Nanobody replacements against a Saprospiraceae SCP2 protein

A lysine in one of the target's helices meets the starting nanobody in three ways: through its charge, its hydrocarbon stem and its backbone. The target is an SCP2 sterol-binding domain-containing protein from a Saprospiraceae bacterium. Every structure and change in binding described here is computed, not measured.

Target sequence: METFDFLMNLPNKVNALALEGMNTCFHFDLEGEGGGQVSVIVENGKMISQSGLVGTASCIIRAQAADLKKVFKGELNPMMAILTGKLKISNQAEMLKFAKLLGWM

Starting nanobody: DVQLQASGGGSVQAGGSLRLSCVASQNVSSMGQVGWYRQVPGSQRERVALIMGHVKDYAGSVEGRFTISRDNAKNSIYLQMNNLKPEDSAVYYCRALKGNPYWGQGTQVTVSS

In silico complex, binder last:
Amino acid sequence: METFDFLMNLPNKVNALALEGMNTCFHFDLEGEGGGQVSVIVENGKMISQSGLVGTASCIIRAQAADLKKVFKGELNPMMAILTGKLKISNQAEMLKFAKLLGWM
Amino acid sequence: DVQLQASGGGSVQAGGSLRLSCVASQNVSSMGQVGWYRQVPGSQRERVALIMGHVKDYAGSVEGRFTISRDNAKNSIYLQMNNLKPEDSAVYYCRALKGNPYWGQGTQVTVSS
């Protein structure tokens, strides 16, 4: 499963109740095999994913697609990825909301 | 630290159903990710179904046929497998992520045509 495809299909995989009260936009700018640009937008408790960097992001995530894939799989600790520069995050407070959705915390 | 005990495997005809169970030694509610992988001899373990926080993720080959669930009161993770096919034959392993990954001992599923 490629990282780009996972993010593009995330709206179909998430429990909609977990999105209540959430309004945010994440830009994922991923390099390498399985990468690309994805916007994950949550408005009025509804999530959509779009290819490209759409709108204004509350948080920008930059990484190699392979490294982010390891984070999703639990093979790379997300805090270590941030500390070593493998995962660059523009807004850590906003990223925590995303991390909570995926059980990273 | 986390011990996982998988059960529910067995032999079944194609089109049949099985339900796998995995009991955890700690509260499953405290685990960020739980799920099932499978392995045939000579291959690497492959993802079957995961619960990752508020997200469920299935392998394309099982989507629509398999359902993962979690019962926090029983510290258990389940995999309901319907419309089984011979290619689903494998050893199934449960996995939990609590900082580190933890694995159960596997349970054999055999689907005959």

Numbering runs sequentially along each chain, without an antibody scheme. Each candidate is made from the baseline, the best design so far, and compared with it. All replacements are in the binder, and target residues are identified as such.

1. How does L to F at position 97, where the CDR3 leucine rests against target G74, come out: better, worse or equivalent? Worse, by prediction. No reliable bound arrangement emerges, so contacts cannot explain the loss. The starting design remains the baseline.

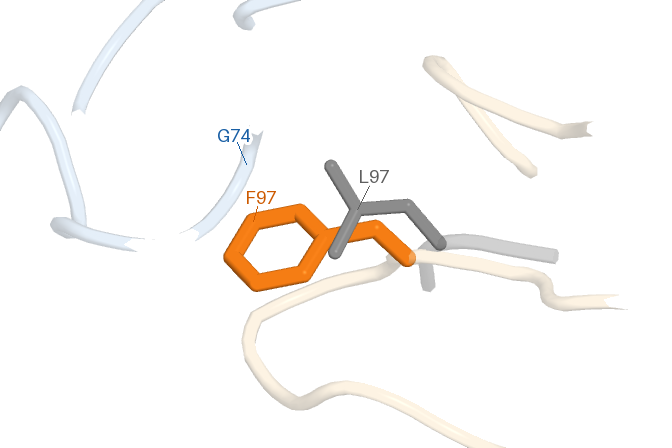
L to F at position 97 beside target G74, with the old side chain gray, the new one orange and the target blue. Dashes in these pictures mark polar contacts in a single prediction; only those that persist from model to model count as bonds in the text.

2. Would ordering G to L at position 32 and G to Q at position 53 give me a better binder? These CDR1 and CDR2 glycines graze target L102 and G103, and position 53 also brushes target L101. No, the prediction is far worse, with no dependable placement. Crowding is plausible, but neither replacement is tested alone.

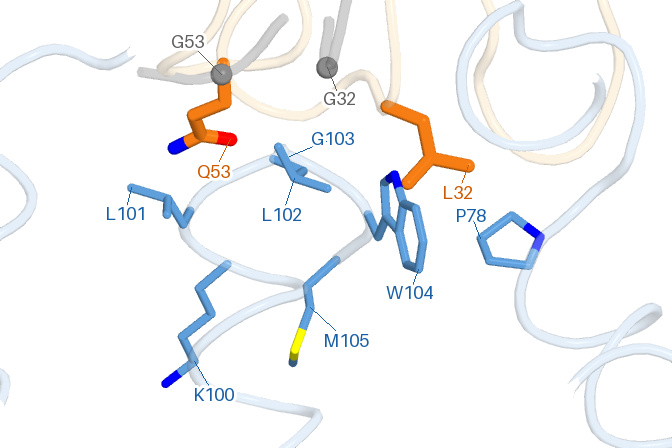
G to L at position 32 and G to Q at position 53, near target L101, L102 and G103.

3. Which tag fits G to Y at position 32 with G to N at position 99: better, worse or tie? G32 skims target L102 and G103, while G99 has no lasting contact. Better, as predicted, and both enter the baseline. Y32 lies against target W104, N99 finds no steady partner, and binder R95 loses its hydrogen bond to the target K73 backbone. Aromatic packing may explain the gain, though the replacements are not separated.

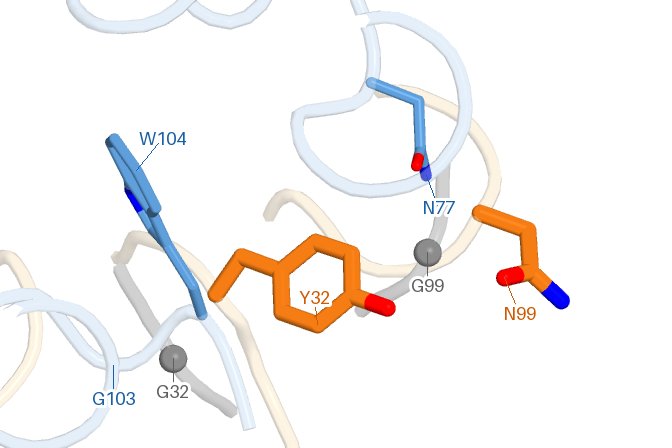
G to Y at position 32 and G to N at position 99, with target N77, G103 and W104.

4. Is Y to E at position 32 with Q to F at position 33 better, worse or equivalent? Y32 touches target W104, and Q33 hydrogen-bonds to the target F72 backbone. Predicted binding is far worse, and the complex is uncertain. Losing either the aromatic surface at 32 or the hydrogen-bond donor at 33 could be responsible.

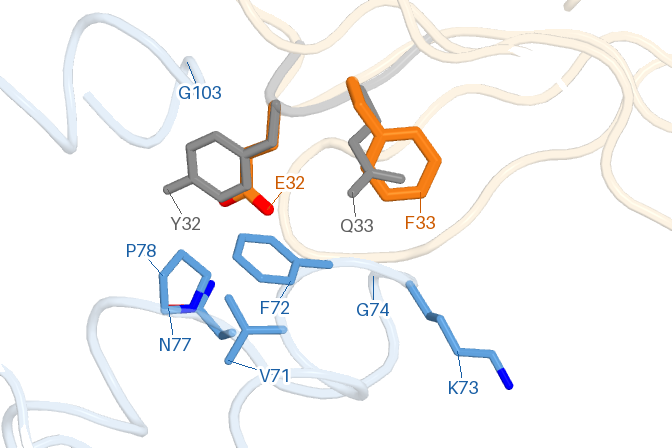
Y to E at position 32 and Q to F at position 33, laid onto the baseline's pose near target F72 and N77.

5. Would H to V at position 54 with V to S at position 55 improve my binder? H54 makes backbone-to-backbone hydrogen bonds with target N15 and L101 and touches target A18 and L101. V55 nestles among target L10, K13, V14 and L102. No, it is expected to bind far worse, and no trustworthy pose results. Serine probably suits that largely oily patch poorly, although position 54 may contribute.

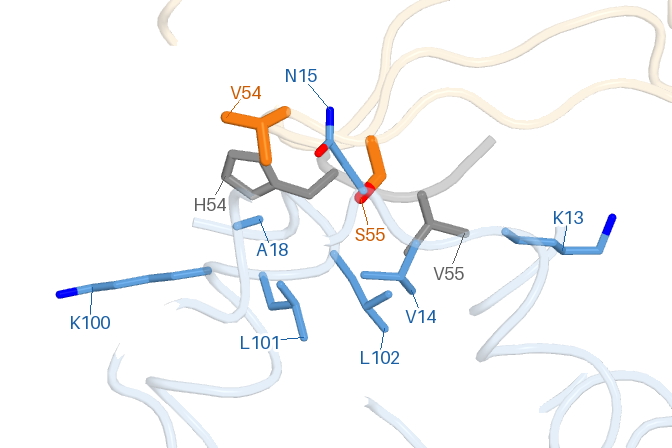
H to V at position 54 and V to S at position 55, with target V14, N15, L101 and L102.

6. Better, worse or tie for G to R at position 53 with K to Q at position 56? G53 lightly touches target L101, L102 and G103, and K56 pairs its backbone with that of target K13. Far worse, as computed, with no settled placement. Glutamine can offer the same backbone bond, so suspicion falls on the bulky arginine, without proof.

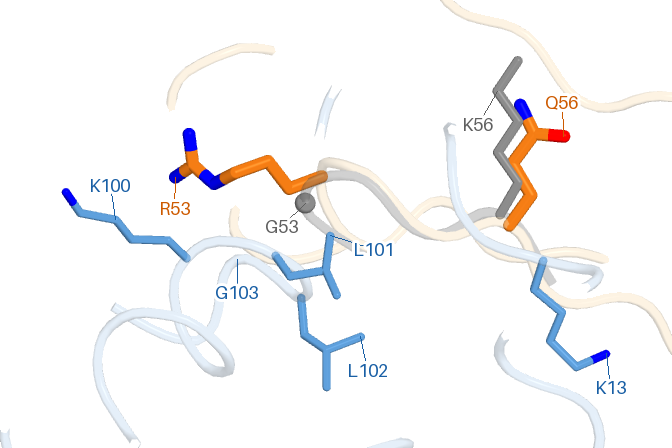
G to R at position 53 and K to Q at position 56, near target K13, L101 and L102.

7. How should I rate Y to H at position 32 with G to S at position 53, where the tyrosine meets target W104 and the glycine skirts target L101 to G103? A far worse predicted binder, lacking a reliable pose. Even serine may be too large at 53, or histidine may be a poor substitute for the broader ring.

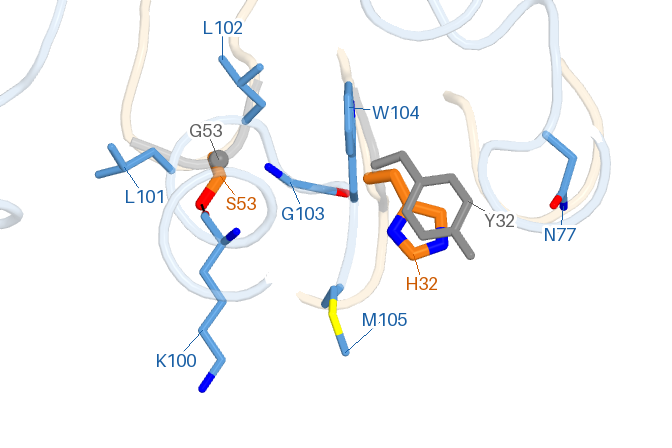
Y to H at position 32 and G to S at position 53, beside target L102, G103 and W104.

8. Would ordering L to Y at position 97, where leucine contacts target G74, give me a better binder? Yes, the prediction is better, and Y97 joins the baseline. It covers target G74 and L76 and hydrogen-bonds to the target N77 backbone. Binder Q33 gains hydrogen bonds to the backbones of target V71 and G74, and binder G53 pairs its backbone with that of target L102. A ring spanning this loop may help seat the whole nanobody.

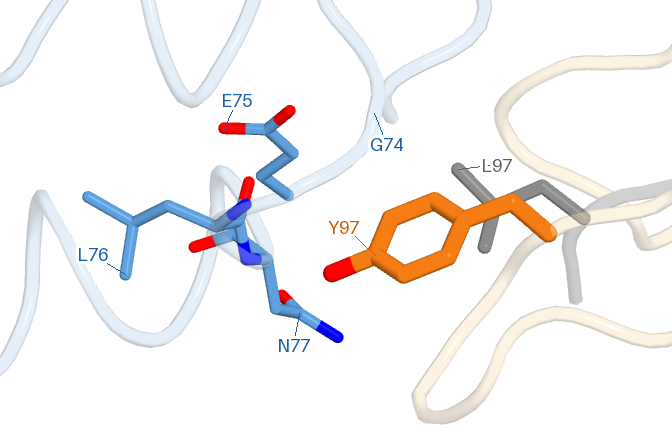
L to Y at position 97, with target G74, E75, L76 and N77.

9. Which tag belongs on G to M at position 53, whose backbone now bonds to target L102: better, worse or tie? Worse, the prediction says. Methionine presses against target L101, L102 and G103, but the backbone bond disappears. Binder Q33 loses its bonds to target V71 and G74, and binder M52 leaves target F72. The added side chain seems to prop the surfaces apart.

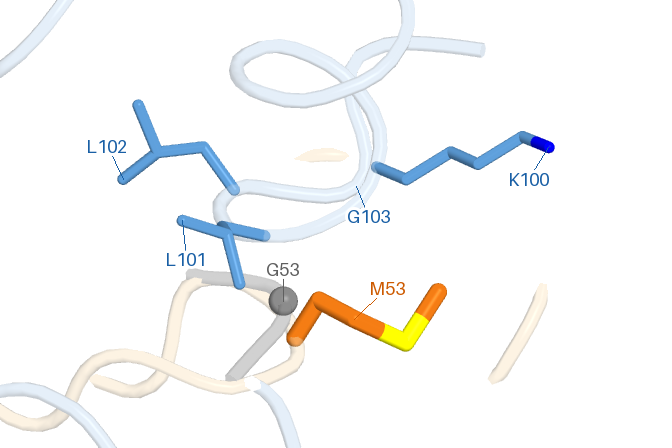
G to M at position 53, beside target L101, L102 and G103.

10. Is M to V at position 52 with K to Y at position 56 better, worse or equivalent? M52 lies against target F6, F72 and L102, and K56 shares a backbone bond with target K13. Far worse in modelled binding, with no convincing complex. Valine may be too short for that hydrophobic cluster, but the tyrosine's part is unknown.

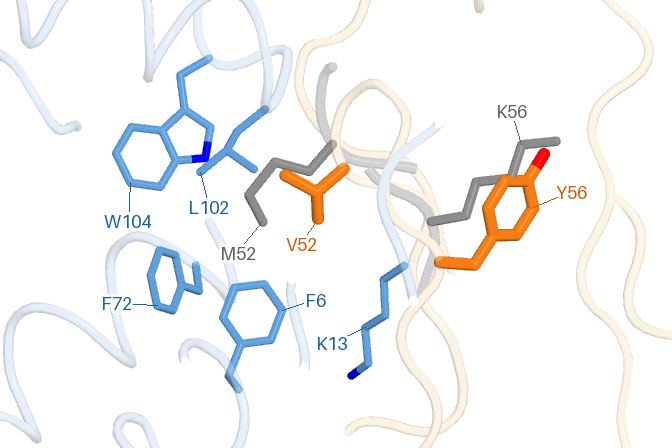
M to V at position 52 and K to Y at position 56, with target F6, K13, F72 and L102.

11. Would I gain by ordering H to Q at position 54 with Y to F at position 97? H54 has backbone bonds to target N15 and L101 and touches target A18 and L101. Y97 covers target G74 and L76 and bonds to target N77. Yes, predicted binding improves, and both are carried forward. Q54 keeps the histidine's contacts and adds packing and a hydrogen bond with target N15. F97 gives up its hydrogen bond but lies along target G74, E75, L76 and N77, while binder Q33 loses its bonds to target V71 and G74. Either the amide or the wider packing could help. Since F97 fares worse in the starting design, its value apparently depends on the surrounding residues.

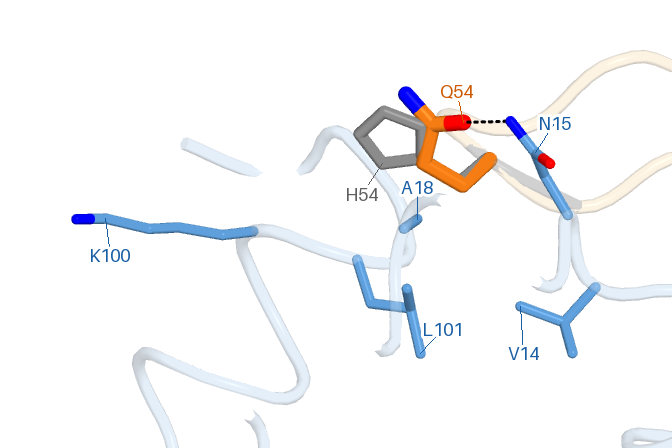
H to Q at position 54, with target N15, A18 and L101.

12. Better, worse or tie for M to L at position 52 with G to M at position 53? M52 touches target F6, F72 and L102, and G53 bonds to the target L102 backbone. Far worse by computation, with the placement unresolved. M53 is already unfavorable alone in an earlier baseline, and branched leucine may compound the problem.

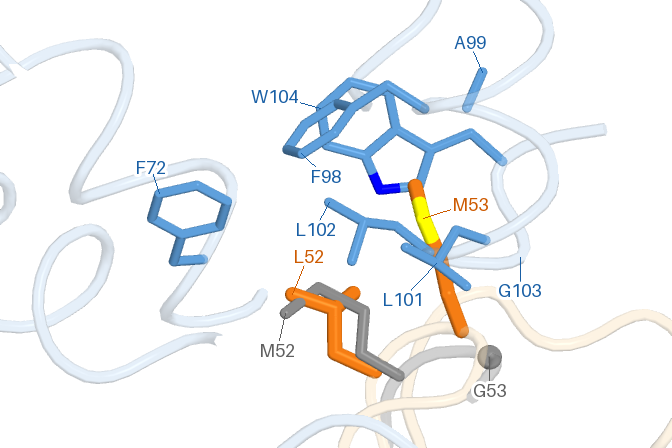
M to L at position 52 and G to M at position 53, laid onto the baseline's pose near target F72 and L102.

13. How does G to I at position 53 compare, given the glycine's backbone bond with target L102? A far worse binder is predicted, and no dependable pose appears. Every side chain tried here accompanies a loss, suggesting that the backbones approach too closely to leave room for one.

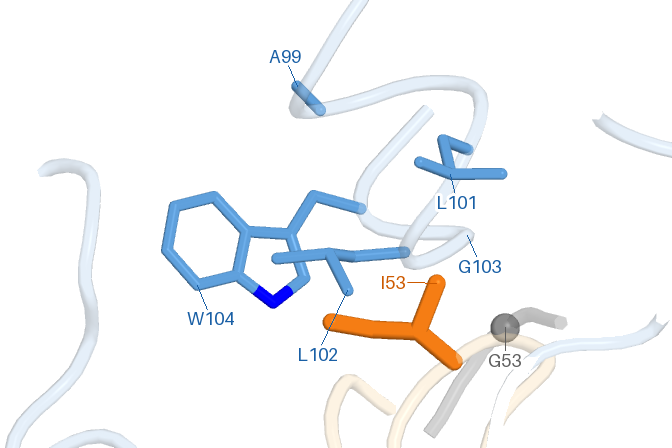
G to I at position 53, near target L101, L102 and G103.

14. Would F to L at position 97 with N to S at position 99 give me a better binder? F97 spans target G74 to N77, and in this baseline N99 hydrogen-bonds to target N77. No, expected binding is far worse. L97 reaches only target G74, and S99 has no steady partner. Target N77 also loses packing from binder Y32 and a bond from the binder K98 backbone, while binder G53 loses its bond to target L102. These contacts appear to support one another.

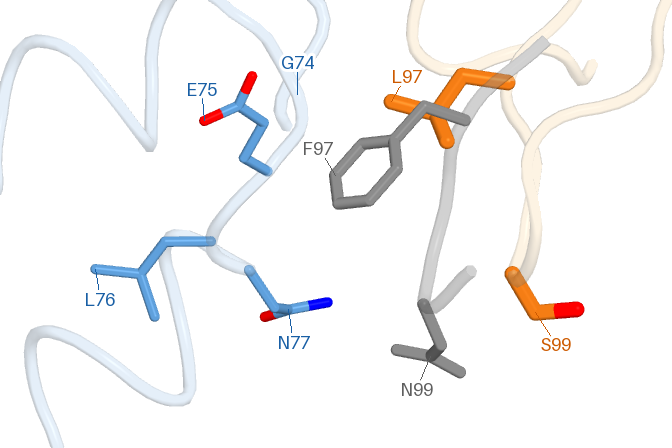
F to L at position 97 and N to S at position 99, along target G74 to N77.

15. Which tag suits D to S at position 57, where aspartate touches target F6 and K13 and forms a salt bridge with that lysine? Worse, as modelled. Serine hydrogen-bonds to target K13 but loses the packing and the charge pairing, for which a small neutral hydroxyl probably cannot compensate.

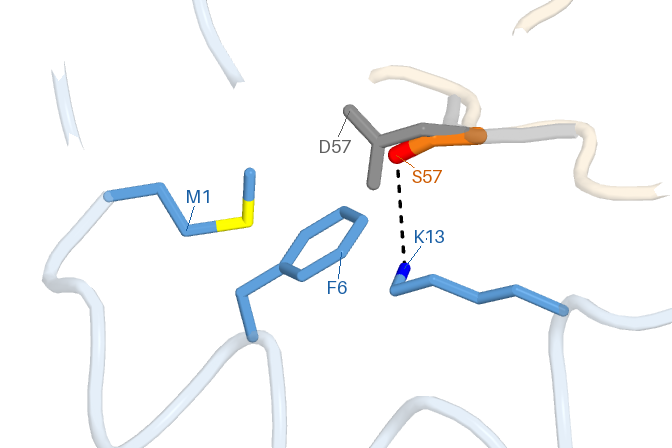
D to S at position 57, with target M1, F6 and K13.

16. Is Q to R at position 33 with K to R at position 98 better, worse or equivalent? Q33 bonds to the target F72 backbone, and K98 uses its own backbone to bond with target N77. The prediction is far worse. R98 keeps that bond, while R33 bonds to the backbones of target F72 and K73 and leans on that lysine. The contacts do not explain the loss, though bringing positive charges together might.

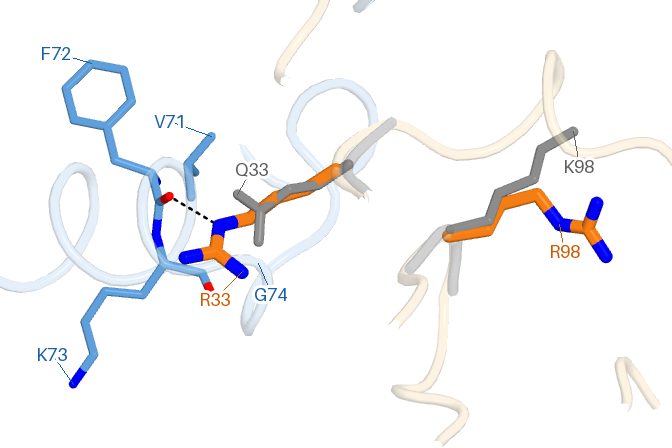
Q to R at position 33 and K to R at position 98, with target F72, K73 and G74.

The best design is candidate 11, predicted to bind far better than the start and with a confidently modelled interface. It carries G to Y at position 32, H to Q at position 54, L to F at position 97 and G to N at position 99.

Final sequence: DVQLQASGGGSVQAGGSLRLSCVASQNVSSMYQVGWYRQVPGSQRERVALIMGQVKDYAGSVEGRFTISRDNAKNSIYLQMNNLKPEDSAVYYCRAFKNNPYWGQGTQVTVSS

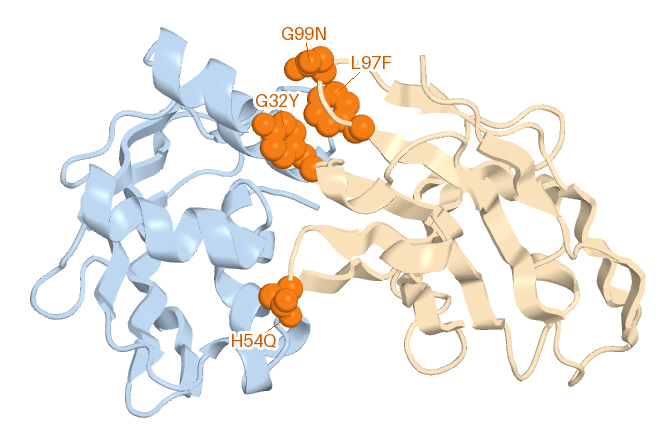
The whole final complex, with the target pale blue, the binder pale orange and side chains that differ from the start as orange spheres.

What does this target want from a binder? The predictions favor a CDR2 whose backbone lies close enough to bond with target K13, N15, L101 and L102. That goes with glycine at 53, hydrophobic methionine and valine at 52 and 55, an amide at 54 for target N15, and a negative charge at 57 for target K13. Around the target loop from G74 to N77, they favor an aromatic ring at 97, supported by asparagine at 99 and by tyrosine at 32, which also reaches target W104. Glutamine at 33 and arginine at 95 supply hydrogen bonds to the target backbone. The predictions disfavor a side chain at 53 and serine at 57. On the weaker evidence of paired replacements, they also disfavor branched residues at 52, a polar residue at 55, bulkier residues at 33 and giving up the tyrosine at 32.